# Editing a minibinder against a Ruminococcus HPr family phosphocarrier protein

Target, the HPr family phosphocarrier protein: MPRYSIGFHNTKEMLDFVNLANRFEGEIDLKSGVQVVDGKSLMGVLAIAERDRMEMTIYGEDSQALLGEMKNIADVKEIRF

Starting binder, 64 residues in three helices: SSIRERLIEAIRDLKDEPPEFKQKIRDEIYEYLERLKEEFGEDDEEVEEFRRRVDELFDRVFGQ

The site centred on the target's hydrophobic helix residues L15, V18, L42, M43 and L46. Around them lay the polar T11, K12, D16, N19 and N22, with K40, S41 and E50 in loops. The binder faced this surface with helix 1, helix 2 and the loop between them. Structures and binding changes alike were computed, not measured in the lab.

## Round 1: L7W

What L7W did to predicted binding was weaken it. In binder helix 1, L7 had rested against target M43 and L46. Tryptophan kept both and also reached target L42, so lost contacts did not explain the result; the bulky ring may have fitted less comfortably. The starting design was retained.

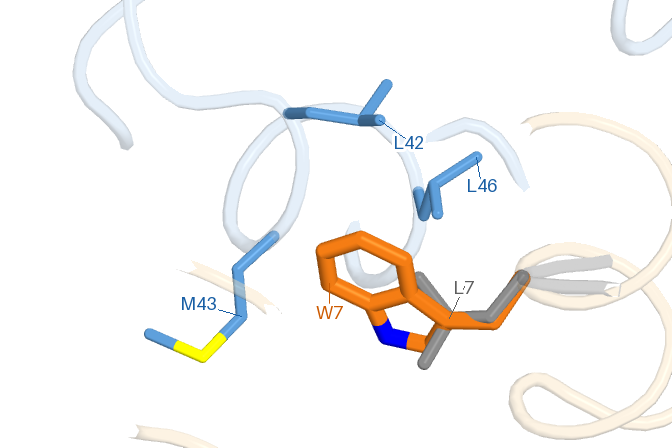
L7W beside target L42, M43 and L46, with the old side chain in gray, the new one in orange and target residues in blue. Each close-up shows one of several predicted models, with close polar atoms joined by dashes; the text counts only contacts that most of the models share.

## Round 2: F50L

Once F50L was made, the modelled interaction with the target was strengthened. Position 50 lay in binder helix 3, where neither phenylalanine nor leucine made lasting contact with the target. Any explanation was therefore indirect, such as better packing among the binder's own helices. F50L was carried forward.

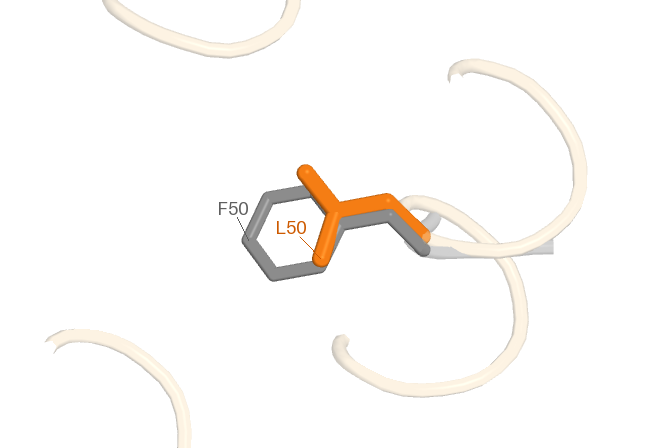
F50L, with no target residue near enough to be shown.

## Round 3: L7I+D13L+V54A

With L7I+D13L+V54A, the binder was predicted to bind more avidly than the best design so far. In helix 1, I7 kept target M43 but gave up L46, while L13 lay against target T11 as well as the K12 that aspartate had touched. Position 54 in helix 3 stayed out of the interface. Binder E9 lost its hydrogen bond to target T11, and binder E28 its packing against M43.

Leucine may have covered the nonpolar parts of T11 and K12 better, but no edit was tested alone. All three were carried forward.

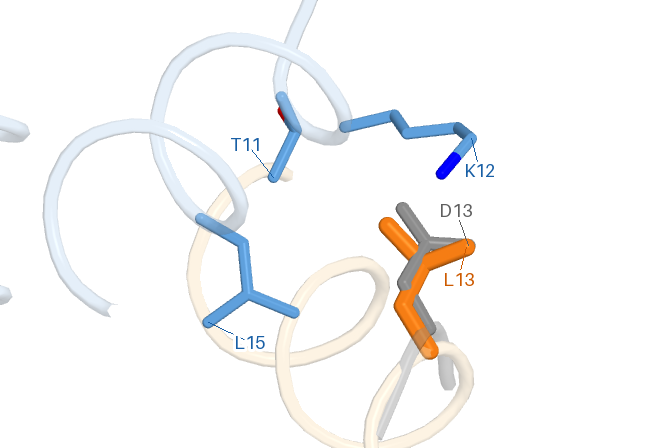
D13L with target T11, K12 and L15.

## Round 4: E28I

When E28I was introduced, the computed verdict for binding was severe impairment. E28 in binder helix 2 had hydrogen-bonded to target S41 and to the backbone of L42 and M43. These last two began a helix, where exposed backbone NH groups suit a carboxylate. Isoleucine cannot accept such bonds, a likely reason why the variant could not be placed reliably on the target. The edit was dropped.

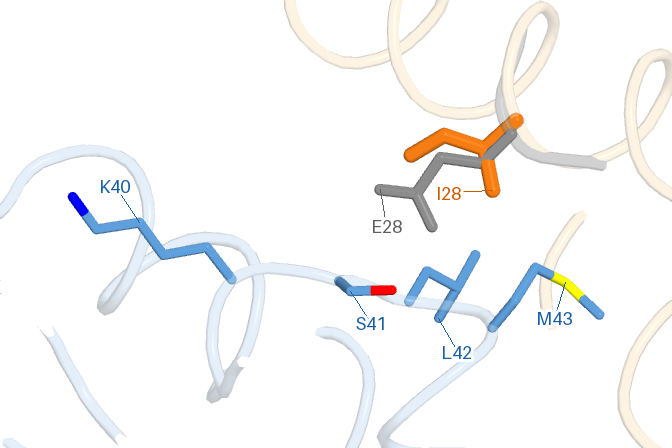
E28I with target K40, S41, L42 and M43.

## Round 5: E28A

When E28A was applied to the binder, predicted binding went down sharply. Alanine only grazed target M43 and made none of the glutamate's hydrogen bonds. Binder K24 gained a hydrogen bond to target N22 and binder I29 met L42, while binder F21 lost V18. Since a small side chain also fared badly, the missing polar group seemed a better explanation than crowding. E28 stayed.

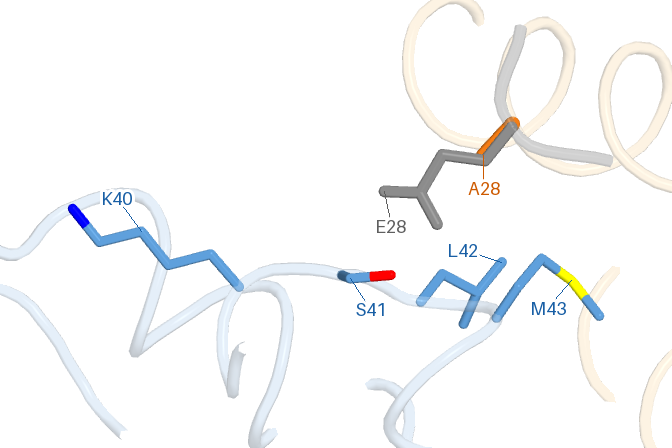
E28A with target K40, S41, L42 and M43.

## Round 6: R6G+A10D+I25A

What R6G+A10D+I25A did to modelled binding was weaken it greatly. In the best design so far, R6 of helix 1 touched target M14 and L46, hydrogen-bonded to the L46 backbone and formed a salt bridge with E50. Binder A10 brushed target T11, L15 and L42, and I25 of helix 2 leaned on L42.

The variant gave no dependable complex and was discarded. Glycine may have loosened the helix while removing the arginine's contacts, aspartate may have put a charge against hydrophobic surface, and alanine may have left a gap. Their shares could not be separated.

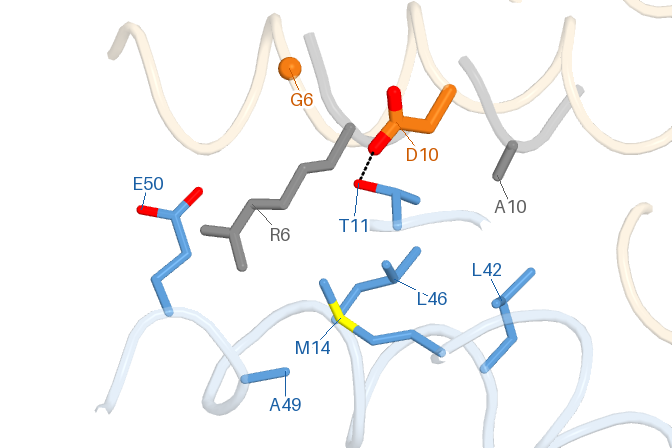
R6G and A10D with target T11, M14, L42, L46, A49 and E50.

## Round 7: I7W+F21H+K24D

Once I7W+F21H+K24D was made, the predicted interaction was badly undermined. Binder I7 had touched target M43; in helix 2, F21 had covered target L15, V18 and N19, and K24 had lain against N22. How the variant sat on the target was uncertain. Tryptophan at position 7 had already been unfavorable in round 1, and a more polar ring at 21 or a short acid at 24 could have added to the cost. None was kept.

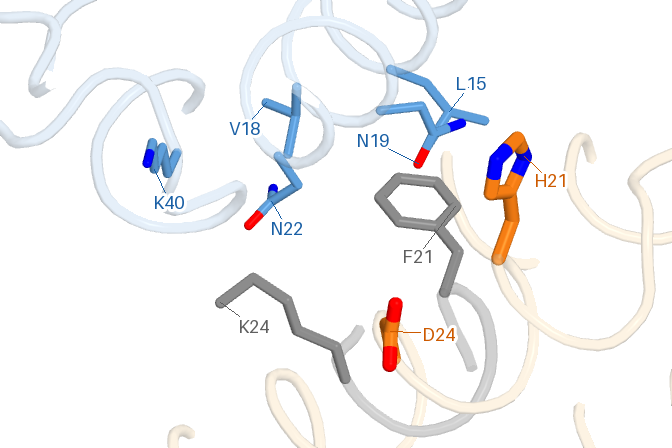
F21H and K24D with target L15, V18, N19, N22 and K40.

## Round 8: E28R+Y32H+R60E

With E28R+Y32H+R60E, the binder was expected to bind far less avidly, and no trustworthy bound arrangement emerged. Binder Y32 in helix 2 had rested on target M43, whereas R60 in helix 3 had no persistent target contact. Arginine at 28 offered hydrogen-bond donors where the backbone of target L42 and M43 called for an acceptor. That made it the likeliest culprit, though it was not isolated here. The set was dropped.

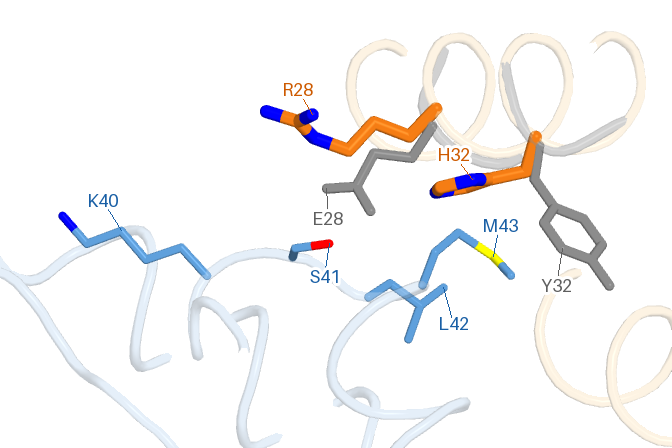
E28R and Y32H, overlaid on the earlier design's pose, with target K40, S41, L42 and M43.

## Round 9: E17K

When E17K was introduced, the predicted verdict for binding was improvement. E17, in the loop after binder helix 1, had hydrogen-bonded to target N19 but sat near the negative charge of target D16. Lysine gave up that bond, formed a salt bridge with D16 and lay against target L15. Turning repulsion into attraction probably outweighed the lost bond. E17K was carried forward.

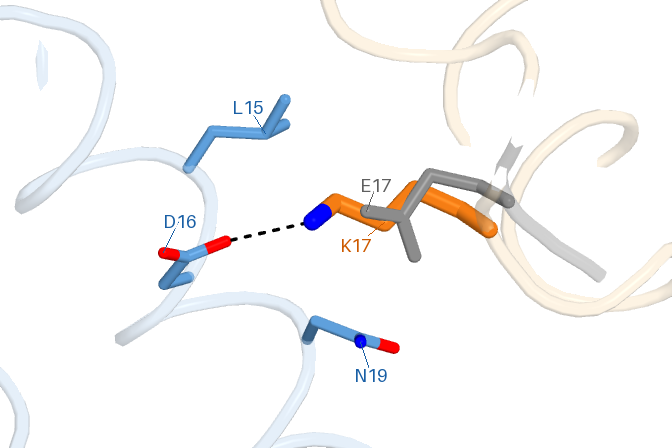
E17K with target L15, D16 and N19.

## Round 10: I7A

When I7A was applied to the binder, computed binding stayed about flat. Alanine still reached target M43 from helix 1. Binder A10 gained contact with target L42, and E28 lost its hydrogen bond to target S41. Position 7 apparently needed little bulk, but with no clear gain, I7 was retained.

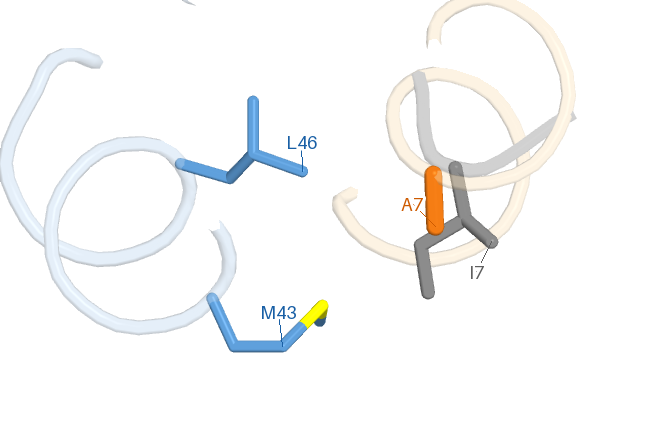
I7A with target M43 and L46.

## Round 11: R6K+E9K+F21L

What R6K+E9K+F21L did to predicted binding was leave it much as it was. In helix 1, K6 kept target L46 and the salt bridge with E50 but lost the backbone hydrogen bond, and K9 touched target T11 without bonding to it. In helix 2, L21 contacted target N19 and N22, leaving L15 and V18.

Elsewhere, binder L13 picked up target L15, and binder K24 traded packing on N22 for hydrogen bonds to N22 and the K40 backbone. Binder I3 lost target A47, and E28 its packing against L42. Gains and losses may have cancelled, and the edits were not kept.

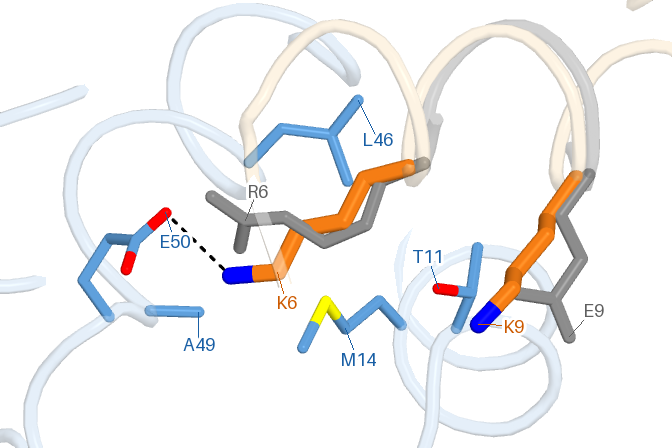
R6K and E9K with target T11, M14, L46, A49 and E50.

## Round 12: A10T+E28S+Y32L

Once A10T+E28S+Y32L was made, the modelled interaction was heavily undermined, and the binder had no reliable placement. Serine was probably too short to replace E28 at target S41, L42 and M43. Threonine may have crowded the space between binder position 10 and target T11, L15 and L42, while leucine replaced the ring that had rested on M43. The best design so far was unchanged.

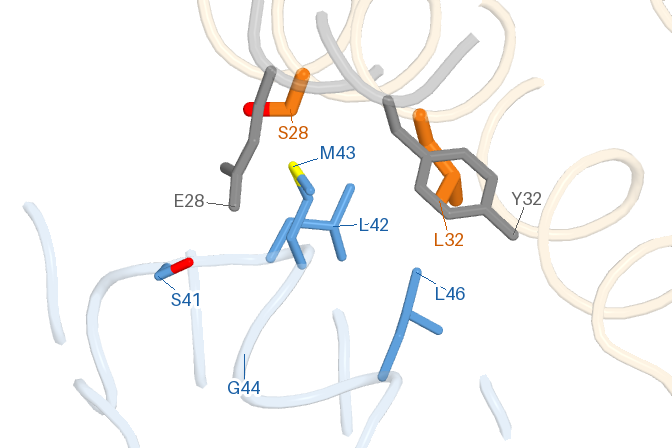
E28S and Y32L with target S41, L42, M43, G44 and L46.

## Round 13: Y32H

With Y32H, the binder was predicted to bind about as before. Histidine lay against target M43 as tyrosine had, so a smaller ring seemed sufficient at this helix 2 position. This also suggested that Y32H alone had not caused the loss in round 8. Y32 was retained.

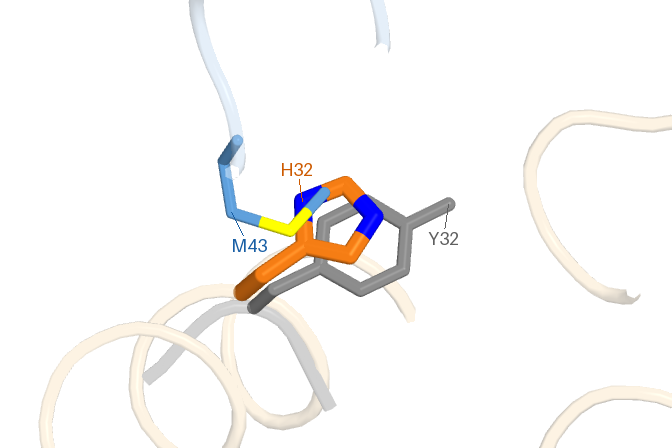
Y32H with target M43.

## Round 14: E28A

When E28A was introduced again, now alongside K17, the computed verdict was severe impairment. The hydrogen bonds to target S41 and the L42 and M43 backbone vanished, leaving only a glancing contact with M43. New contacts from binder R6, L13 and I29 to target M14, L15 and L42, respectively, did not compensate. The edit was dropped.

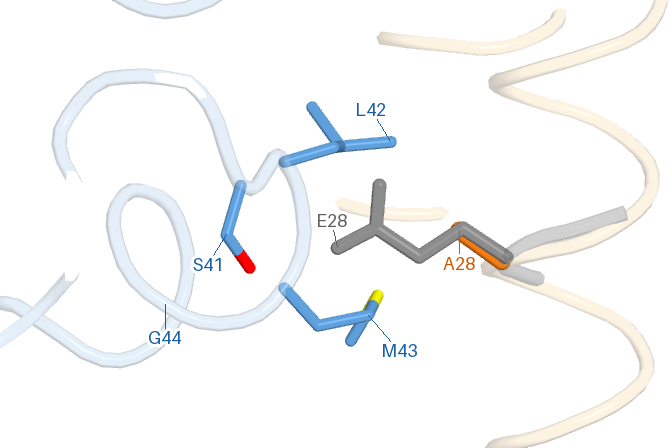
E28A with target S41, L42, M43 and G44.

## Round 15: E28S

When E28S was applied alone, predicted binding went down. Like alanine, serine scarcely reached target M43 and made none of the glutamate's hydrogen bonds, while binder L13 gained target L15. The contacts did not explain why the loss was milder than with alanine. It was also milder than in round 12, suggesting that A10T, Y32L or both had added harm there. E28 stayed.

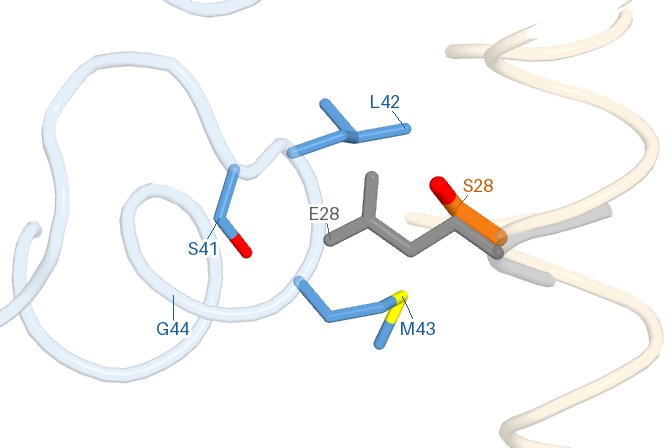
E28S with target S41, L42, M43 and G44.

## Round 16: I3L

What I3L did to modelled binding was leave it essentially as it was. Near the start of binder helix 1, leucine kept target M43 and L46 but lost A47, a contact that therefore seemed dispensable. I3 was retained.

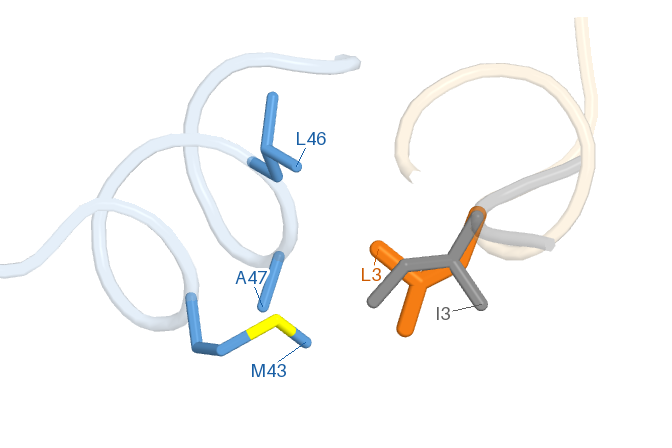
I3L with target M43, L46 and A47.

## Final design: L7I+D13L+E17K+F50L+V54A

The best design overall came from round 9 and included the edits of rounds 2 and 3. Its predicted binding was far better than that of the starting design, and its interface was modelled with confidence.

Final sequence: SSIRERIIEAIRLLKDKPPEFKQKIRDEIYEYLERLKEEFGEDDEEVEELRRRADELFDRVFGQ

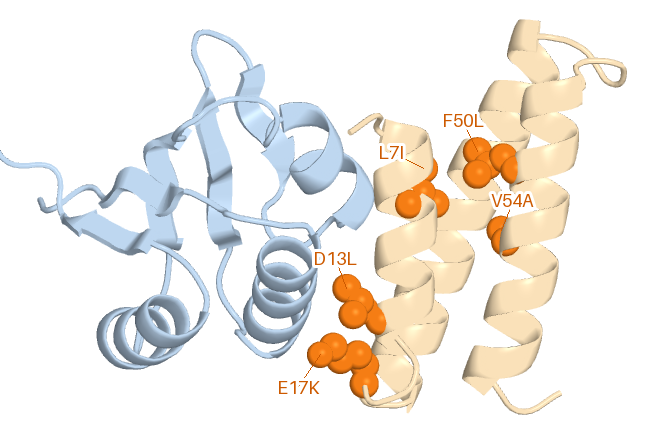
The whole final complex, with the target in pale blue, the binder in pale orange and the side chains that differ from the start as orange spheres.

## What this target wanted from a binder

Above all, the predictions favored glutamate at binder position 28, reaching target S41 and the backbone of L42 and M43. Every variant that replaced it fared worse. Around it, they favored hydrophobic cover for target L42, M43 and L46 from binder positions 3, 7, 25 and 32, with leucine tolerated at 3, alanine at 7 and histidine at 32.

Binder L14 and F21 covered the patch around target L15, with L13 nearby against K12, although none was tested alone. At the rim, the predictions favored lysine over glutamate at 17, facing target D16, and were consistent with a positive side chain at 6, facing E50. Away from the interface, leucine was preferred to phenylalanine at 50.

The predictions argued against tryptophan at 7 and against short, nonpolar or positive residues at 28. They also disfavored combinations that stripped positions 6 and 25 while charging 10, or that joined a bulky 7 to a polar 21 and an acidic 24.